# Editing a minibinder against a spore coat protein

The design is a 90-residue helical minibinder, and its target is a spore coat protein from Eubacteriales, possibly a single domain of it. All structures and binding effects here are computed, and none is an experimental result.

Target: MNEKDMVNDTLTQLKSSLTGYQNIINEACNQQFRQEIKTMRDNCEKFHYDLYSLAEQKGYYQPAGPANQSEVQRIKNSFTS

Starting design: QFSSEEEALLALFKILAIIAWFLEDPDFDPPIKEKLQAYLQSDFKEIEKVVEEFEELEKSESFSEKEIKLVKIIEEHLKKYRKKRRLKLS

The two are predicted to dock like this:
């Protein structure tokens, strides 16, 4: 797997992990445990954004691919109608 | 069986393992490696904190059975990571 593919796979997995962290936080009973998972979620979110920004600068992330930019724009437009 | 929470923790450890594997590839661009290295170390630091605080929290506060399971999953994967690092150093 080359660096571009690895970075894109990591970005995809980080987004999936953010959803899972939120599910854990929503059901946590112990406040200290809940807070530590929130810290892990916050680190994950920051890393995703930093890695996404670096990938964009390197030309690894190709949002002109058929699904990413056009699908985001369609979703935004559906909220305005 | 697997809950969505257990799957999320397993996915986290999968990505940390992938990152650790790619950090050893000599062909990777150094700025990319630096970001991956920083995240790997930061995330394992927080994972260690969860495990270390588990014993103290168990003594002073109630845990749900689900929370206990999640902490044990975290602990088991942290042990695997530490074991792999010792083997590399030997």
């Amino acid at each position: 797997m080359n660096e571009k593919d690895m970075v894109n796979d990591t970005l995809t997995q980080l987004k999936s992990s953010l959803t899972g962290y939120q599910n854990i936080i929503n059901e946590a009973c112990n406040q200290q445990f809940r807070q530590e998972i929130k810290t892990m979620r916050d680190n994950c979110e920051k890393f995703h954004y930093d890695l996404y920004s670096l990938a964009e600068q390197k030309g690894y992330y190709q949002p002109a691919g058929p699904a990413n930019q056009s699908e985001v724009q369609r979703i935004k437009n559906s909220f305005t109608s | 069986q697997f809950s969505s929470e257990e799957e999320a923790l397993l996915a986290l450890f999968k990505i940390l393992a992938i990152i650790a594997w790619f950090l050893e590839d000599p062909d990777f661009d150094p700025p990319i490696k630096e970001k991956l290295q920083a995240y790997l170390q930061s995330d394992f630091k927080e994972i260690e904190k969860v495990v270390e605080e588990f014993e103290e929290l168990e003594k002073s506060e109630s845990f749900s059975e689900k929370e206990i399971k999640l902490v044990k999953i975290i602990e088991e994967h942290l042990k695997k990571y530490r074991k792999k690092r010792r083997l590399k150093l030997s």

The binder's first helix lies along target residues from Met6 to Ile24, and the following loop reaches target Glu3 and Lys58. Its second helix runs past target Leu54, Phe47 and Glu36, while its third meets the stretch from Glu27 to Phe33. Every edit changes the binder and is judged against the running best, initially this design.

## Trial 1

With p.Glu46Leu, in the second helix, predicted affinity is lower. The glutamate rests against target Thr39, close to the like-charged Glu36. Removing that charge looks helpful, but the variant cannot be placed reliably, so no contacts explain the loss. The starting design stays.

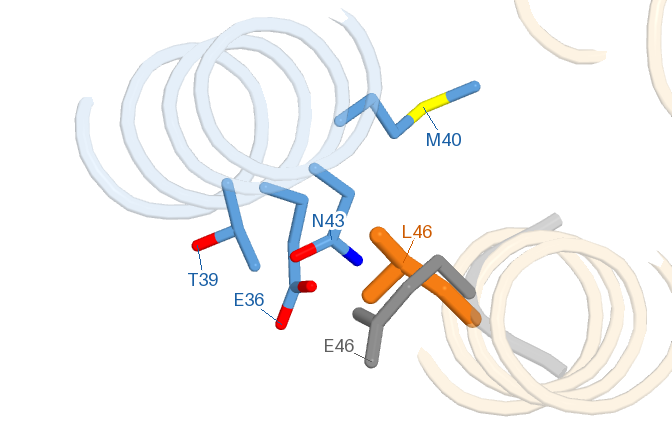
The p.Glu46Leu edit near target Glu36, Thr39 and Met40, with the old side chain gray, the new one orange and target residues blue. Dashes in these pictures mark polar contacts in a single prediction; some don't hold up in repeat predictions, and the text doesn't count them.

## Trial 2

The edit p.Asp43Glu, also in the second helix, gives much higher predicted affinity. Aspartate only grazes target Tyr21 and Met40, whereas glutamate lies against Met40 and hydrogen-bonds to Asn43. One extra methylene apparently supplies the reach without altering the charge. This becomes the running best.

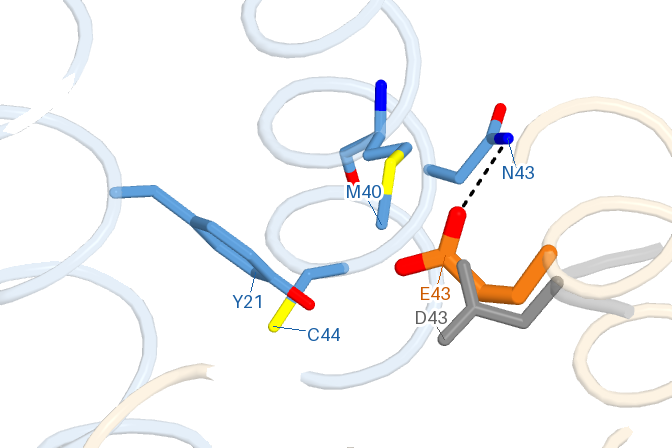
The p.Asp43Glu edit beside target Tyr21, Met40 and Asn43.

## Trial 3

Combining p.Ser62Thr, p.Glu67Ile and p.Val71Glu makes predicted affinity much lower, and all are dropped. Binder Ser62, in a loop, only brushes target Asn30. In the third helix, Glu67 hydrogen-bonds to the backbone of target Cys29 and Asn30, and Val71 touches Phe33. The variant's placement is uncertain. Isoleucine's side chain cannot make those bonds, and glutamate is a poor partner for an aromatic face, but no edit is isolated.

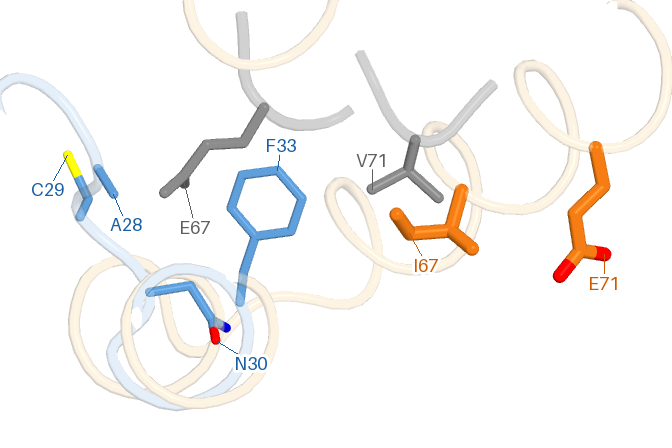
The p.Glu67Ile and p.Val71Glu edits, overlaid on the earlier pose, near target Cys29, Asn30 and Phe33.

## Trial 4

Predicted affinity is lower with p.Asp29Glu, in the loop after the first helix. Both residues form a salt bridge with target Lys58 and a backbone hydrogen bond to Glu3. Glutamate, however, loses the packing against Lys58 and brings its charge near Glu3, so extra length may be a liability here. Binder Asp29 stays.

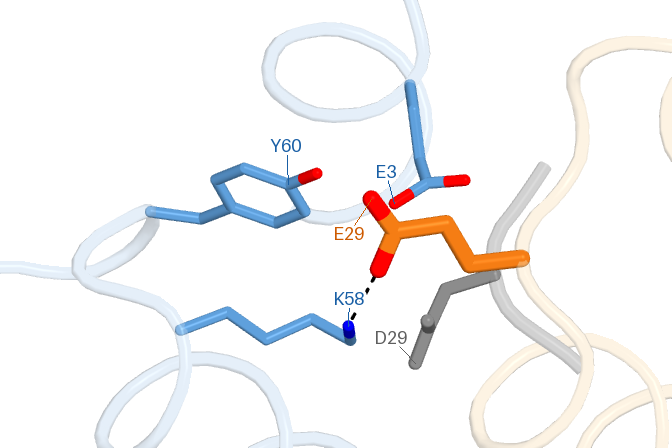
The p.Asp29Glu edit with target Glu3 and Lys58.

## Trial 5

At the same position, p.Asp29Asn also yields lower predicted affinity and is rejected. Neutral asparagine keeps the backbone bond to target Glu3 but loses the salt bridge and packing with Lys58. Together, the two substitutions suggest that this spot needs both a short side chain and a negative charge.

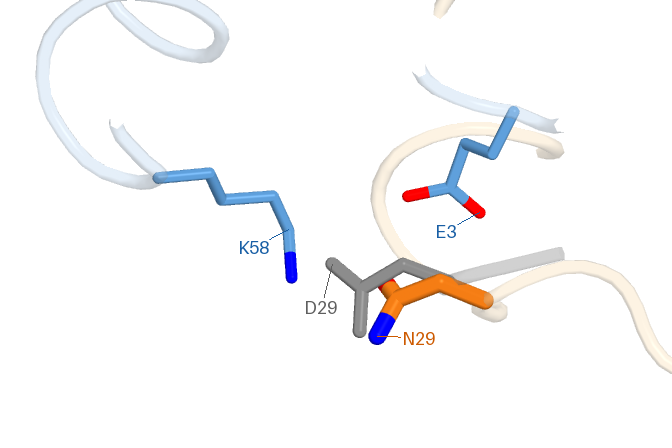
The p.Asp29Asn edit with target Glu3 and Lys58.

## Trial 6

Together, p.Leu12Ala, p.Glu43Pro and p.Glu61Lys leave predicted affinity much lower. Binder Leu12, in the first helix, and Glu61, in a loop, touch the target only lightly, while Glu43 engages target Met40 and Asn43. No dependable binding arrangement emerges. Proline removes a hydrogen-bonding side chain and can distort a helix, making it a suspect, though the others may contribute. None is kept.

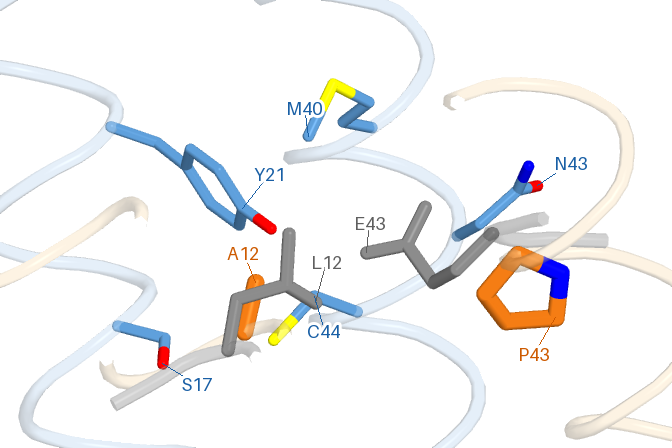
The p.Glu43Pro and p.Leu12Ala edits near target Tyr21, Met40 and Asn43.

## Trial 7

The edit p.Leu12Phe leaves predicted affinity about the same. Like leucine, phenylalanine merely skims target Ser17 and Tyr21, so the larger ring seems to find nothing to fill. Binder Leu12 remains.

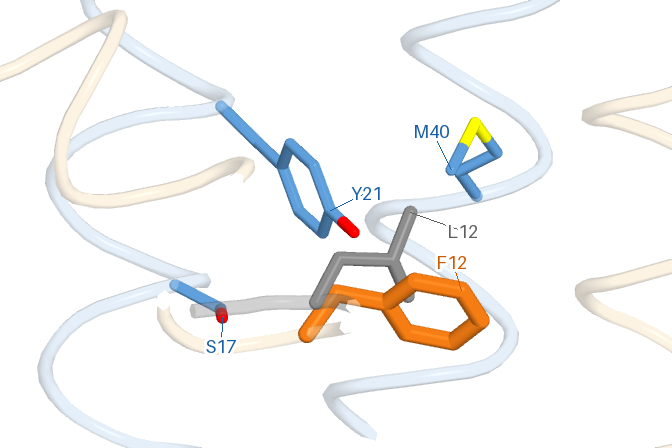
The p.Leu12Phe edit near target Ser17, Tyr21 and Met40.

## Trial 8

With p.Glu43Arg, predicted affinity is much lower, and the glutamate is retained. A longer, positive side chain replaces the one that meets target Met40 and Asn43, and the binder's position becomes uncertain. Since aspartate also does worse, glutamate's particular length and hydrogen-bond acceptors probably both matter.

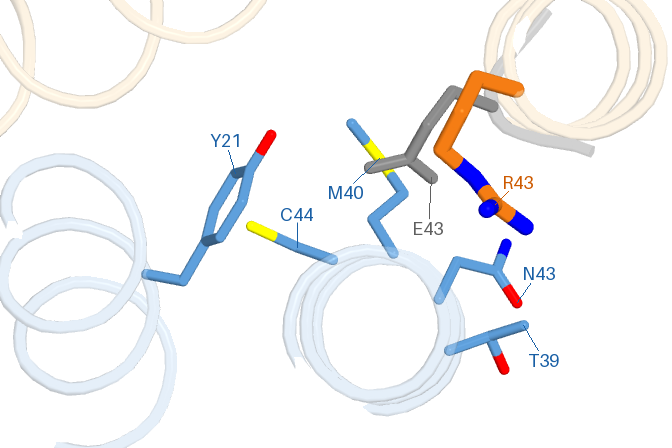
The p.Glu43Arg edit, overlaid on the earlier pose, near target Met40 and Asn43.

## Trial 9

In the second helix, p.Lys35Asp results in lower predicted affinity and is discarded. Lysine lies across target Phe47 and Leu54 and forms a salt bridge with Asp50, whereas aspartate hardly reaches Phe47. A negative charge near target Asp50 may be the problem, and binder Asp29 also loses some of its contacts.

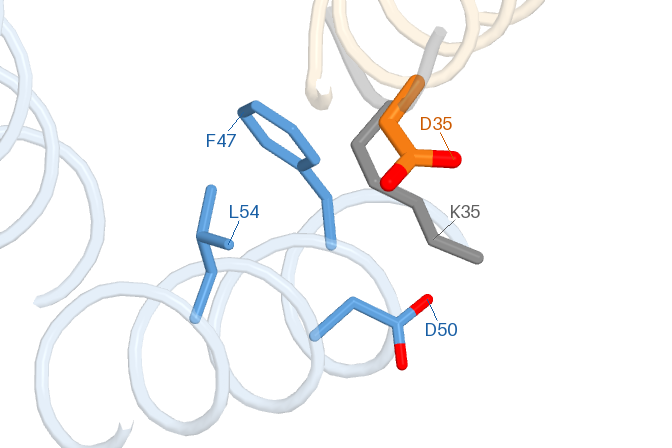
The p.Lys35Asp edit near target Phe47, Asp50 and Leu54.

## Trial 10

Predicted affinity is higher with p.Glu46Val, which joins the running best. Valine keeps the contacts with target Thr39 and Met40 and nestles against Glu36, with no like charge to repel it. Leucine removed that charge too, so valine's compact shape may be what suits the site, although leucine was tried before binder Glu43 was present.

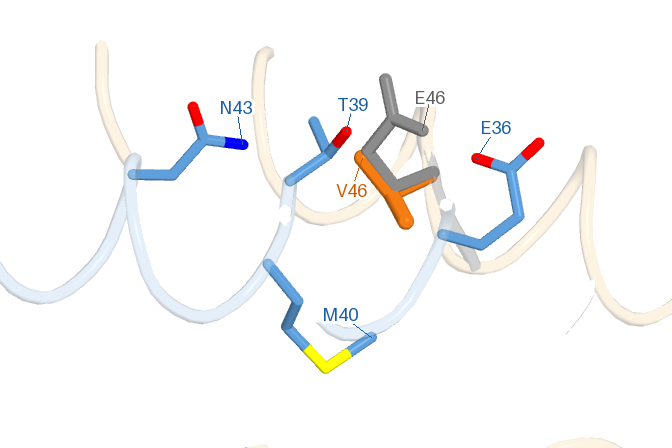
The p.Glu46Val edit beside target Glu36, Thr39 and Met40.

## Trial 11

The first-helix edit p.Ile18Gln gives higher predicted affinity and is carried forward. Isoleucine scarcely contacts target Met6 and Asp9, while glutamine hydrogen-bonds to Gln13. A flexible amide plausibly suits this partly polar surface better than an underused hydrocarbon does.

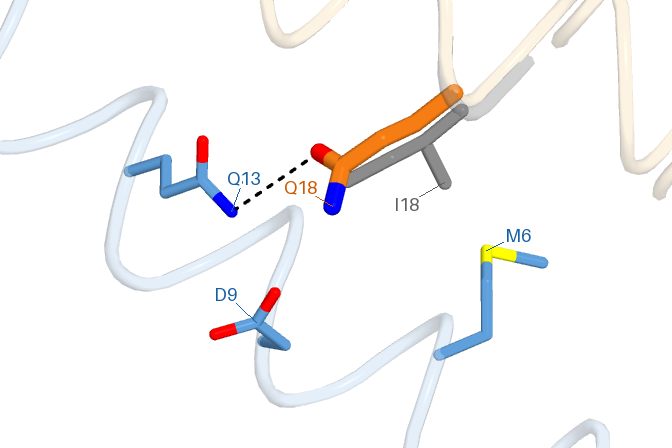
The p.Ile18Gln edit near target Met6, Asp9 and Gln13.

## Trial 12

After p.Glu53Lys, in the second helix, predicted affinity is essentially unchanged. Lysine turns a like-charge pairing with target Glu36 into a salt bridge, but gives up a hydrogen bond and packing with Gln32. The effects may cancel, and the edit is not adopted.

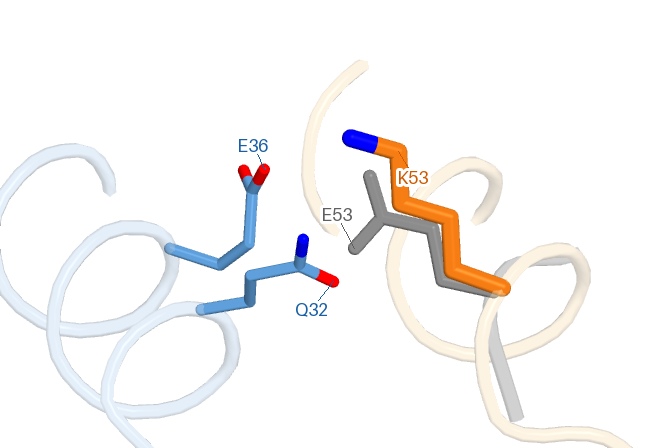
The p.Glu53Lys edit with target Gln32 and Glu36.

## Trial 13

The loop edit p.Phe28Tyr makes little difference to predicted affinity. Both rings rest on target Glu3 and Met6, and tyrosine adds a hydrogen bond to the backbone of Met1. A bond to a potentially mobile chain end may be worth little, and binder Ser4 loses its bond to target Asn23. The phenylalanine stays.

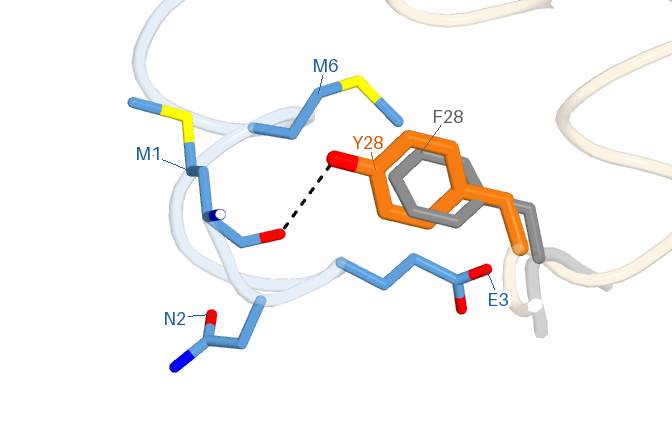
The p.Phe28Tyr edit near target Met1, Glu3 and Met6.

## Trial 14

With p.Lys49Glu, in the second helix, predicted affinity holds about level. A salt bridge with target Glu36 gives way to neighbouring like charges, so the contacts do not explain the tolerance, though water may screen the pair. The running best keeps its lysine.

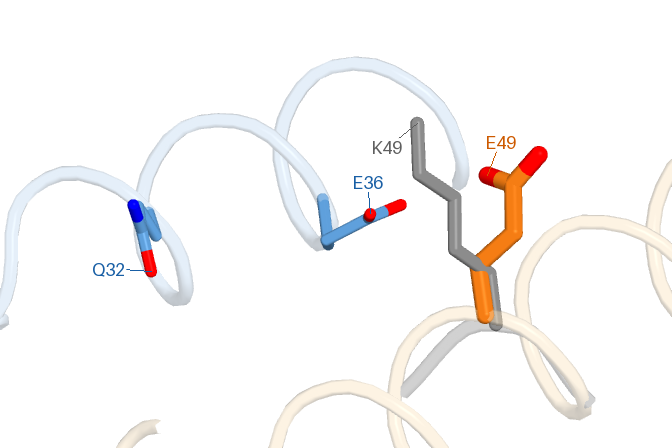
The p.Lys49Glu edit near target Gln32 and Glu36.

## Trial 15

The set p.Leu9Asn, p.Ile32Val and p.Glu67Pro brings much lower predicted affinity and is rejected. In the first helix, Asn9 largely loses leucine's contact with target Ile24. In the second, Val32 no longer reaches target Val7. In the third, Pro67 makes no lasting contact, giving up the bonds to the backbone of target Cys29 and Asn30. With every helix affected, the blame cannot be assigned to one edit.

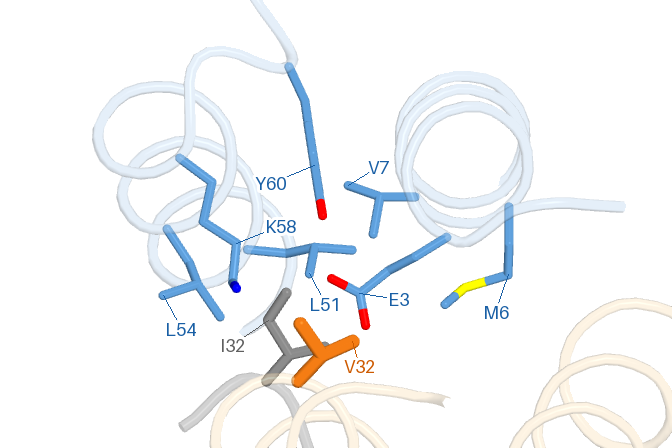
The p.Ile32Val edit near target Glu3, Val7, Leu54 and Lys58.

## Trial 16

Predicted affinity is roughly unchanged by p.Lys35Ser, which is not kept. Serine only brushes target Phe47, Asp50, Leu51 and Leu54, losing lysine's packing and salt bridge. Those contacts therefore look dispensable, suggesting that aspartate's earlier penalty comes from its negative charge.

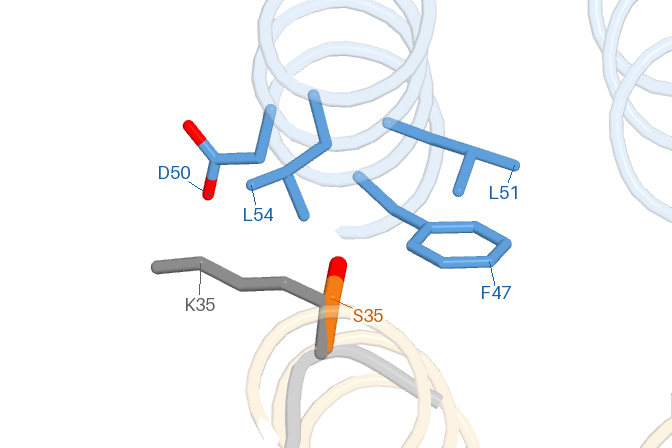
The p.Lys35Ser edit near target Phe47, Asp50 and Leu54.

## Trial 17

Applying p.Ala11Arg, p.Phe22Ser and p.Glu53Lys gives higher predicted affinity, and all are kept. In the first helix, Arg11 lies against target Gln13 and Ser16, where alanine only grazed Ser17. Binder Ser22 gives up most of phenylalanine's contact with target Met6, which binder Leu36 now touches. Binder Lys53 only just meets target Glu36 and made no clear difference alone. Arginine's reach is a plausible benefit, but it is not tested separately.

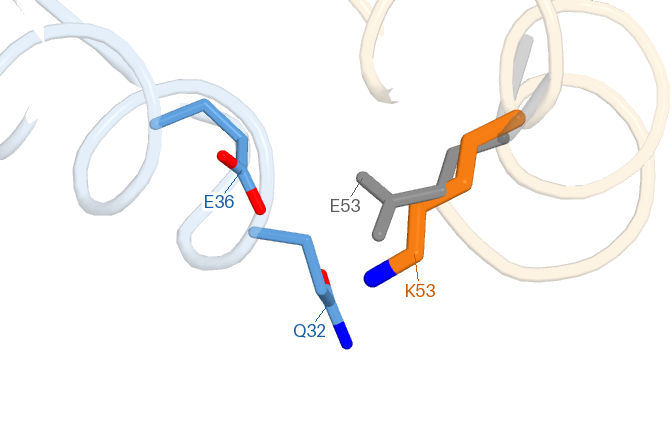
The p.Glu53Lys edit near target Gln32 and Glu36.

## The overall best design

The best design carries p.Ala11Arg, p.Ile18Gln, p.Phe22Ser, p.Asp43Glu, p.Glu46Val and p.Glu53Lys. Its predicted affinity is much higher than the starting design's, and its interface is modelled with confidence.

Final design: QFSSEEEALLRLFKILAQIAWSLEDPDFDPPIKEKLQAYLQSEFKVIEKVVEKFEELEKSESFSEKEIKLVKIIEEHLKKYRKKRRLKLS

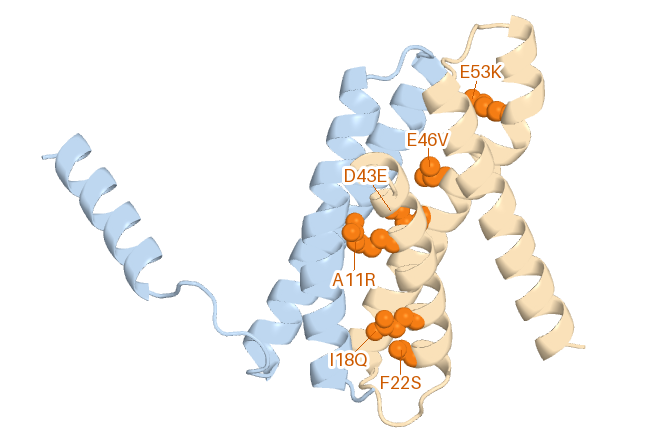
The whole final complex, with the target pale blue, the binder pale orange and side chains that differ from the start as orange spheres.

## What this target wants from a binder

The predictions favor a close fit around target Met40: glutamate at binder position 43 to reach target Asn43, and a compact valine at binder position 46 beside target Glu36. They also favor aspartate at binder position 29, paired with target Lys58. Glutamine is preferred to isoleucine at binder position 18, although in the final model it rests on target Met6 and no longer bonds to Gln13.

Binder Glu67, bonded to the target's backbone, looks worth preserving, as do the hydrophobic contacts of binder Leu9, Ile32 and Val71, but the evidence comes only from combined edits. The same caution applies to binder Arg11 and Ser22. Binder positions 12, 28, 49 and 53 tolerate the single substitutions tried, and position 35 accepts lysine or serine.

The predictions argue against arginine or aspartate at binder position 43, leucine at 46, a longer or neutral residue at 29, a negative charge at 35 and, less certainly, proline in the contacting helices.